# Mutating a nanobody against molybdopterin synthase

The target is the molybdopterin synthase catalytic subunit from a Verrucomicrobiota bacterium.

Target sequence: MNPDELLITDQPIAGAEAAPWPAGGASGAVVVFWGVVRDLEAGAKIAALDYTAFRPMAEHQFRKILAEARERWPLQRVRVVHRLGVVAVGEASLLVRVESAHRAEAFAAAQFVINELKQRLPIWKEAVM

Starting nanobody, numbered sequentially rather than by an antibody scheme: QVQLVETGGGLVQAGGSLRLSCAASGSTSSIRYMGWFRQAPGKEREFVATILLSFDDTYYADSVKGRFTISRDNGKNMVYLQMHSLKPEDTAIYYCAALVAGELDDDGLDIYWGQGTQVTVSS

Folding the sequences together gives this model.
């Protein structure tokens, strides 16, 4: 496992994770997605979401998702950071960063990874009022 | 909304076997995971086993590996926990849980719990 590809953390996601360009010259495109907690959950106003994960299965499923993405697209780097614990409205719970030579692969792989994370990672939330 | 009902708990002697069942009803098409947790008196609820329904990938707590098997029924929203070689330390209330996709594009799954079923392993 490459620990630079998935981080599950109790700490706020650092803004540096979204750094605007890669080193090394091989990447021509970077797509960054931030998942941000909104003030409405299931029709009710909330103050925060409390995220819990089963970390070993989350790591296992992420390795499978990343392998599937790399079979489809030539990717230079994929970075996912998911925050656990109480994440207040307006704070980020998720960062996905995808680097590739060209933009088409970056957008397609980012969408694929985000969709698969939401379906397959055992990360769940409970509202805090 | 998802409702979960556990059955199959009871009293069994050490070394014995039990099979727990969990039936899911309601909005079951959005269930991604089903699994089992347990809580012994005076302890926190702990993970036991889970299955990702779309791929049948399973995972077990170290304390139950090789003794417990999680499985599911094709075409029904039933999950089973087959327990073998039971020990007194397996005594607990066993809870079925489901991780369910929320409304469109929400980050994180929603968790639903059953009411629990008692398993008591006597020496």
């Amino acid at each position: 496992m490459n620990p630079d590809e998935l981080l599950i953390t109790d700490q706020p996601i650092a803004g540096a994770e979204a750094a605007p360009w890669p080193a090394g010259g091989a990447s021509g495109a970077v797509v960054v997605f931030w998942g941000v907690v909104r003030d409405l959950e299931a029709g009710a106003k909330i103050a925060a979401l409390d995220y819990t994960a089963f970390r070993p299965m989350a790591e296992h499923q992420f390795r499978k998702i990343l392998a599937e993405a790399r079979e489809r697209w030539p990717l230079q780097r994929v970075r996912v950071v998911h925050r656990l614990g109480v994440v207040a409205v307006g704070e980020a719970s998720l960062l996905v960063r995808v680097e590739s030579a060209h933009r088409a692969e970056a957008f397609a792989a980012a969408q694929f990874v985000i969709n698969e994370l939401k379906q397959r990672l055992p990360i769940w939330k409970e509202a805090v009022m | 909304q998802v409702q979960l009902v556990e059955t199959g708990g009871g009293l069994v002697q050490a070394g014995g076997s039990l099979r727990l069942s969990c039936a899911a009803s309601g909005s079951t098409s959005s269930i991604r995971y089903m699994g089992w947790f347990r809580q012994a008196p005076g302890k926190e609820r702990e993970f036991v086993a889970t299955i990702l329904l779309s791929f049948d990938d399973t995972y077990y707590a170290d304390s139950v590996k090789g003794r417990f098997t999680i499985s599911r029924d094709n075409g029904k929203n039933m999950v089973y926990l087959q327990m073998h070689s039971l020990k007194p330390e397996d005594t607990a209330i066993y809870y079925c849980a489901a991780l369910v996709a929320g409304e469109l594009d929400d980050d994180g799954l929603d968790i639903y719990w059953g009411q629990g079923t008692q398993v008591t392993v006597s020496s």

Every structure here is computed rather than measured, so read each effect on binding as a prediction.

## 1. D106M+G108P

Once D106M+G108P is adopted, the binder is predicted to hold the target far more loosely. Both positions lie in CDR3. Binder D106 forms a salt bridge with target R38, though it also sits near the like-charged E41. Methionine gives up that bridge and lies against target F33 and I114.

Binder G108 hydrogen-bonds through its backbone to target K125. Proline, rigid and lacking an amide hydrogen, touches target Y51, I123 and K125 but loses the bond. Between the mutations, binder D107 loses its hydrogen bonds to target H82 and S93. The loop seems to be displaced, though neither mutation can be blamed alone. The starting design remains the current lead.

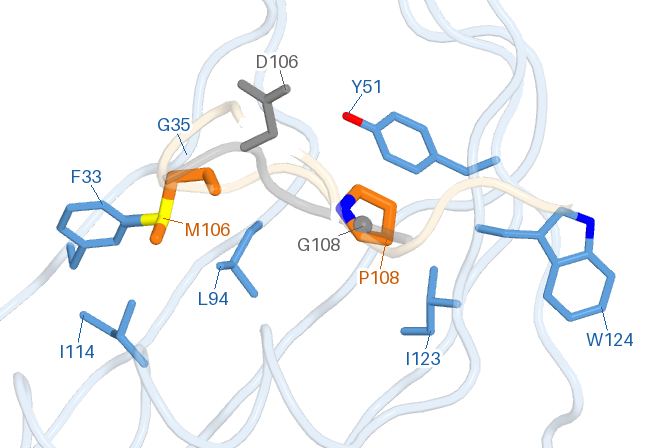
D106M+G108P near target F33, Y51, I114 and I123, with the old binder laid onto the new pose, old side chains in gray, new ones in orange and target residues in blue. Dashes in these pictures mark polar contacts in a single prediction; only those that persist from model to model count as bonds in the text.

## 2. L109W

With L109W, modeled binding drops. In CDR3, L109 pairs its backbone with target I123 and K125, as neighboring strands do, and rests its side chain on W124. Tryptophan spreads across target K118 through P122 and bonds to the K118 backbone, but the pairing with I123 disappears. Binder R32 also loses touch with target Q119. The larger ring may disturb its neighbors more than its added surface can repay. Leucine stays.

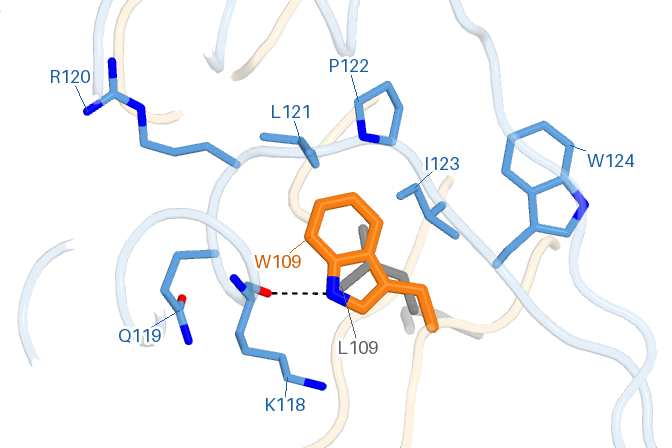
L109W beside the target stretch from K118 to W124.

## 3. F55D+D106T

F55D+D106T appears to improve predicted binding. In CDR2, F55 leans on target R120, whereas aspartate forms a salt bridge with target K64. Nearby, binder D57 gains a hydrogen bond to target H60. In CDR3, threonine at 106 lies against target K125, giving up both the bridge to R38 and the repulsion from E41.

A plausible reading is that negative charge is more useful near K64 than near E41, but the contributions cannot be separated. This candidate becomes the current lead.

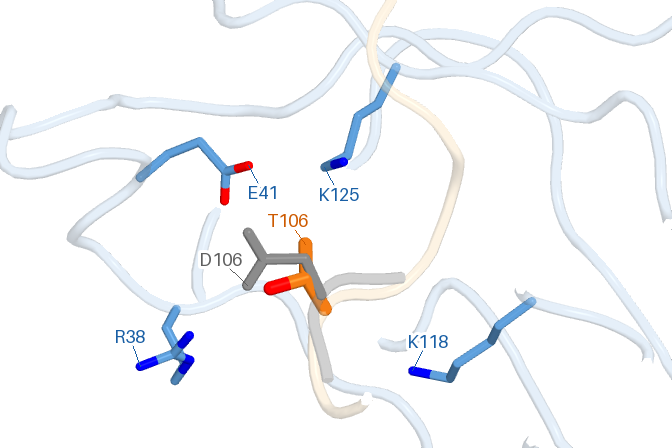
D106T with target R38, E41, K118 and K125.

## 4. Y33H

Set the Y33H variant against the current lead, and the two are expected to bind about equally. Y33, in CDR1, sits against target M57, R120 and P122 and hydrogen-bonds to the R120 backbone. Histidine keeps that bond and the contacts with M57 and P122, while binder L52 takes over the packing against R120. A smaller ring apparently does much the same job. The lead keeps its tyrosine.

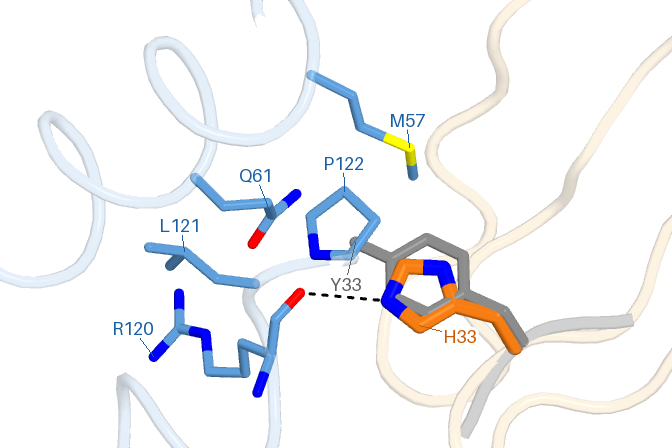
Y33H among target M57, Q61, R120, L121 and P122.

## 5. L52H

Predicted affinity following L52H is about level with that of the current lead. L52, in CDR2, touches target Q61, and histidine preserves the contact while adding a hydrogen bond. Binder D55 also bonds to Q61, but binder D57 loses its salt bridge to target K64. These polar exchanges may simply cancel, since a new hydrogen bond often just replaces one made with water. The mutation is not kept.

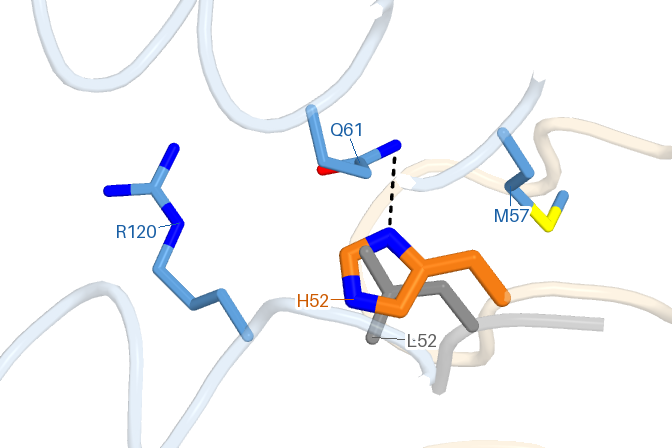
L52H with target M57, Q61 and R120.

## 6. L109W

Made this time on the F55D+D106T lead, the L109W mutant looks like a large step backward in predicted binding. Tryptophan again covers target K118 through P122, and here the backbone pairing with both I123 and K125 survives. Broken pairing therefore cannot explain both results.

What the two candidates share is the loss of binder R32's contact with target Q119. This one also separates binder L52 from target Q61 and breaks the backbone bond from binder D105 to target K118. The likely lesson is that bulk at 109 unsettles the surrounding interface. Leucine stays again.

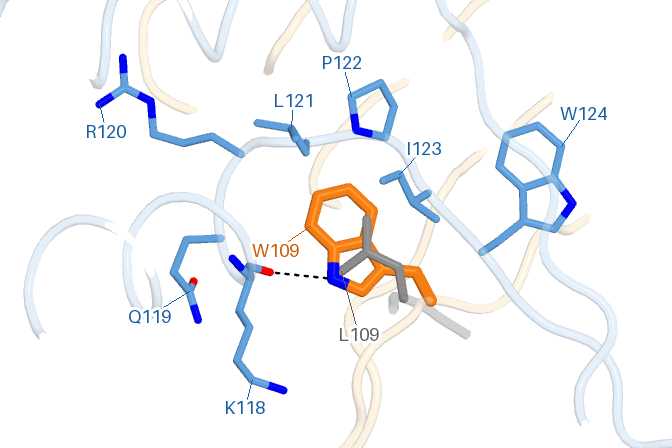
L109W alongside target K118, Q119, R120, P122 and W124.

## 7. R32Q

With R32Q in place, the binder is predicted to hold the target much as before. In the current lead, this CDR1 arginine both touches and hydrogen-bonds to target Q119. Glutamine keeps only the touch, which suggests that neither the bond nor the positive charge matters much. The lead is unchanged.

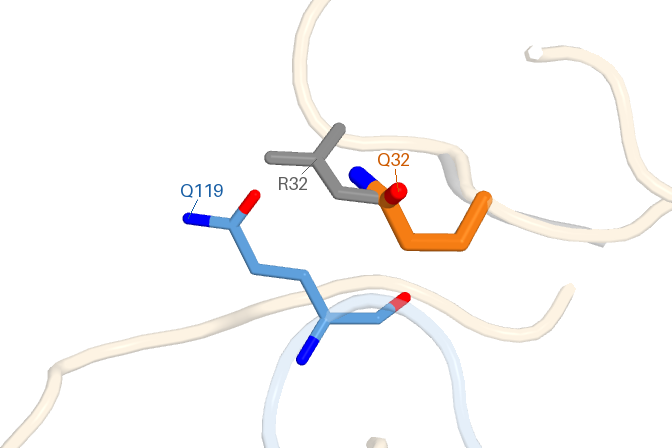
R32Q next to target Q119.

## 8. D57Y+D107S

Try D57Y+D107S, and computed binding falls. D57, in CDR2, hydrogen-bonds to target H60 and Q61 and pairs with K64. Tyrosine trades all of this for packing against M57 and H60.

In CDR3, serine at 107 retains the aspartate's hydrogen bonds to target Y51 and H82, but leans on Y51 instead of H82 and L94. Lost polar contacts at 57 or a poorer fit at 107 could each account for the drop. Both aspartates stay.

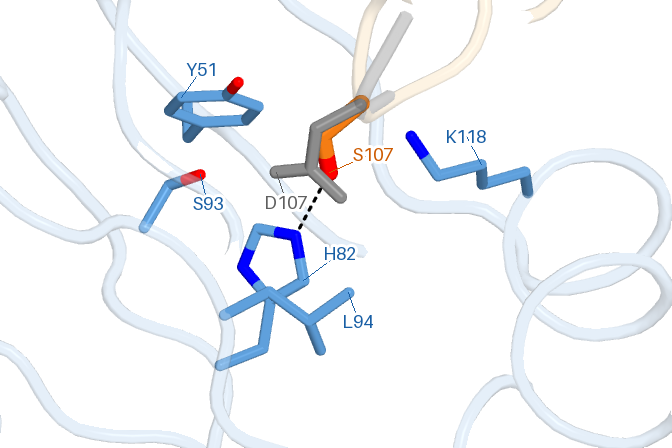
D107S with target Y51, H82, S93, L94 and K118.

## 9. Y33S+D110Y

Y33S+D110Y appears to impair predicted binding severely. Serine at 33 makes no lasting contact with the target, abandoning the tyrosine's place against M57, R120 and P122. In CDR3, D110 has a salt bridge to target K125 but lies near the like-charged E41. Tyrosine there touches both and hydrogen-bonds to E41, relieving the repulsion at the price of the bridge.

Binder D57 also loses its pairing with target K64. The vacated site at 33 is a reasonable suspect, though this pair cannot prove it. Neither mutation is carried forward.

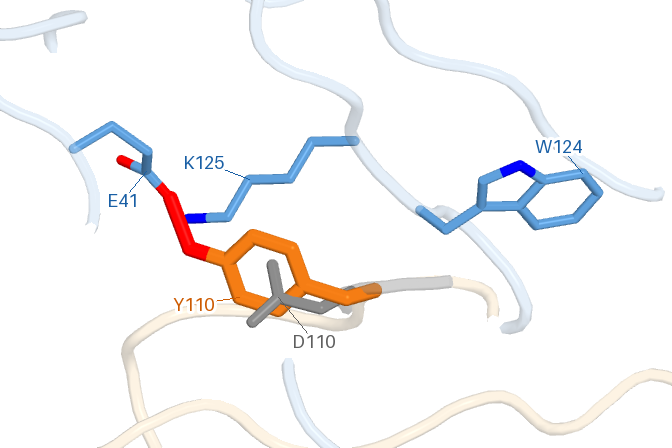
D110Y with target E41, W124 and K125.

## 10. Y33R

Between the Y33R variant and the current lead, the variant is expected to bind far more weakly. Arginine still reaches target M57 and bonds to the R120 backbone, but it no longer rests against P122 or R120. Elsewhere, binder T50, L52 and L109 lose their packing with target F54, Q61 and W124, respectively.

Histidine kept the same hydrogen bond at no apparent cost, so that bond is not enough. A flat ring against P122 probably suits this site better than a flexible, positive side chain close to R120. Tyrosine is retained.

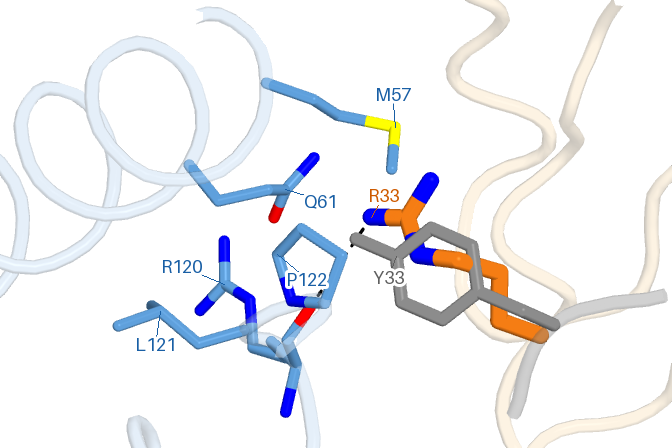
Y33R facing target M57, R120, L121 and P122.

## 11. A101V

Relative to the current lead, predicted affinity increases following A101V. This CDR3 alanine only grazes target Q119, while valine's extra methyl groups make fuller contact. The loop's backbone hydrogen bond to target K118 also passes from binder D105 to G108. The gain may come from filling a small gap, from a subtle resettling of the loop, or from both. A101V joins the lead.

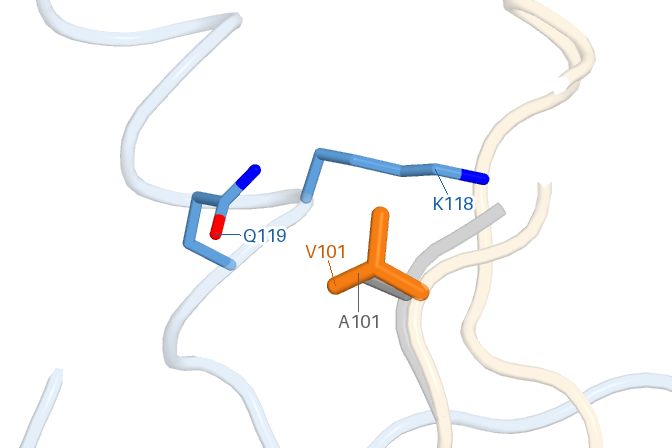
A101V beside target K118 and Q119.

## 12. Y33F+M34L

The Y33F+M34L mutant looks like an improvement in modeled binding. Without a hydroxyl, phenylalanine loses the bond to the target R120 backbone, but it keeps M57, R120 and P122 and adds L121. Its CDR1 neighbor at 34 has no persistent target contact as either methionine or leucine, so any effect there is presumably indirect.

Binder T50 and D57 now meet target M57, and binder D55 bonds to Q61, while D57 lets go of H60 and K64. A snugger nonpolar fit around 33 is an appealing explanation, although M34L may share the credit. Both mutations enter the lead.

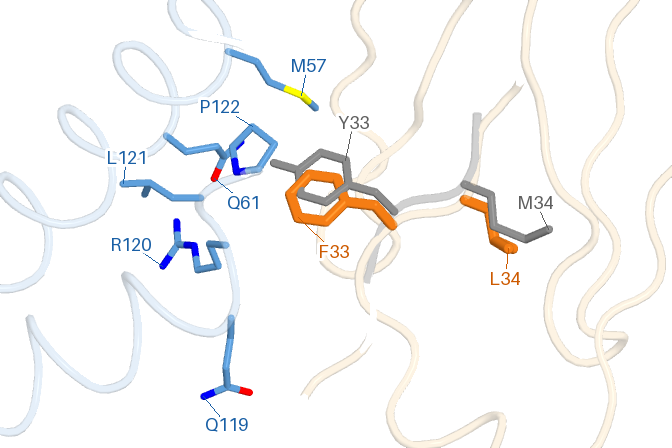
Y33F+M34L near target M57, R120, L121 and P122.

## 13. T106Q

Once T106Q is introduced, predicted binding stays about the same. In the current lead, T106 hydrogen-bonds to target E41, touches E41 and K125, and bonds through its backbone to K118. Glutamine keeps those bonds and reaches the backbone of target R38 and L40, but leaves K125. Either neutral polar side chain seems acceptable here, and the extra bonds bring no evident gain. Threonine stays.

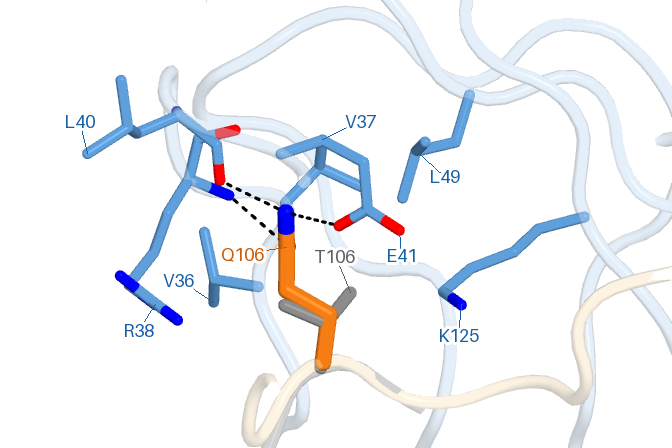
T106Q with target R38, L40, E41 and K125.

## 14. Y59L+V101K

With Y59L+V101K, binding declines in the model. Y59, in CDR2, covers target F54, P56 and M57, and the smaller leucine misses P56. V101 only brushes target K118 and Q119 in this lead. Lysine lies against Q119 but brings positive charge near K118, and binder G108 loses its backbone bond to that residue. Reduced aromatic coverage and an unwelcome charge are both possible causes. The lead is unchanged.

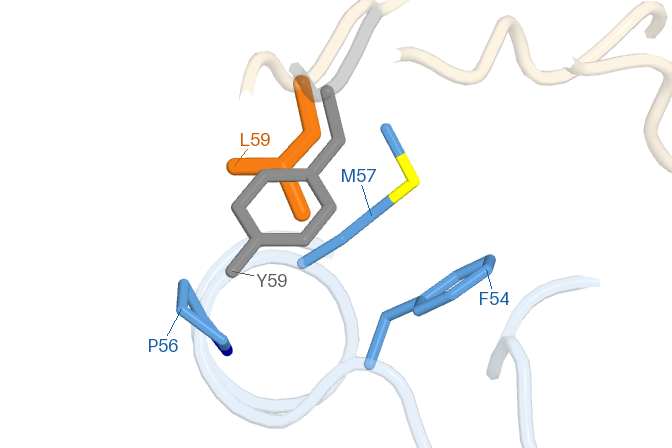
Y59L against target F54, P56 and M57.

## 15. F33W+D57E

F33W+D57E appears to weaken predicted binding. Tryptophan keeps target M57 and P122, reaches Q61 and bonds to the R120 backbone, but loses phenylalanine's packing against R120 and L121. At 57, the longer glutamate keeps the bond to target Q61 and regains H60 and K64, while leaving M57.

Binder T50, L52 and D55 also lose contacts with target M57, R120 and Q61, respectively. The larger side chains may crowd this region, though their effects cannot be told apart. Neither is kept.

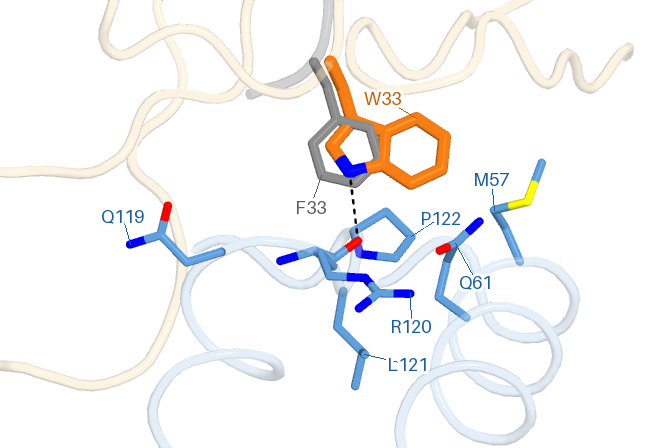
F33W with target M57, Q61, R120, L121 and P122.

## What this target wants from a binder

The best design is candidate 12, which carries Y33F+M34L+F55D+A101V+D106T. It is predicted to bind far better than the starting nanobody, and its modeled interface is a confident one.

Final sequence: QVQLVETGGGLVQAGGSLRLSCAASGSTSSIRFLGWFRQAPGKEREFVATILLSDDDTYYADSVKGRFTISRDNGKNMVYLQMHSLKPEDTAIYYCAALVVGELDTDGLDIYWGQGTQVTVSS

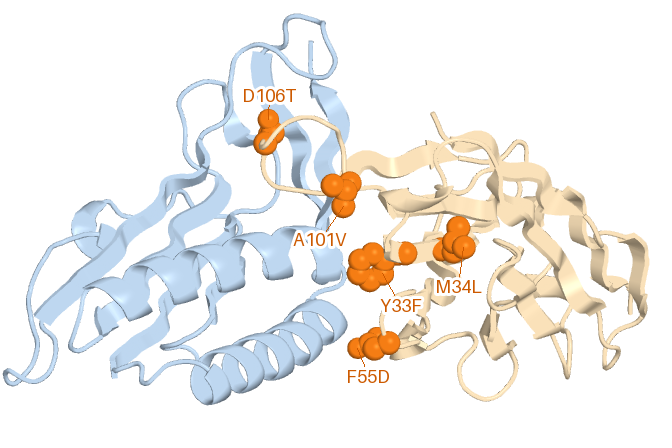
The final complex, with the target in pale blue, the binder in pale orange and side chains that differ from the start as orange spheres.

The predictions favor a CDR3 that runs along target I123 to K125, held by backbone hydrogen bonds from binder G108 and L109. Binder L99, L109 and I111 provide aliphatic cover for target W124, while D107 bonds to target Y51 and H82 and D110 pairs with K125. Position 106 accepts a neutral polar residue beside target E41, and valine is preferred to alanine at 101.

They also favor a medium-sized aromatic ring at binder 33, against target M57 and P122, with phenylalanine in the best design. Binder F37, F47 and Y59 surround target F54, and aspartates at 55 and 57 serve the polar face at target Q61 and K64. Positions 32 and 52 tolerate the polar substitutions tried.

The clearest things to avoid are tryptophan at 109 and arginine at 33. Proline at 108, serine or tryptophan at 33, larger residues at 57, leucine at 59 and lysine at 101 are also suspect, though each was seen only in a paired mutation. Throughout, preserving the existing fit counts for more in the predictions than adding contacts.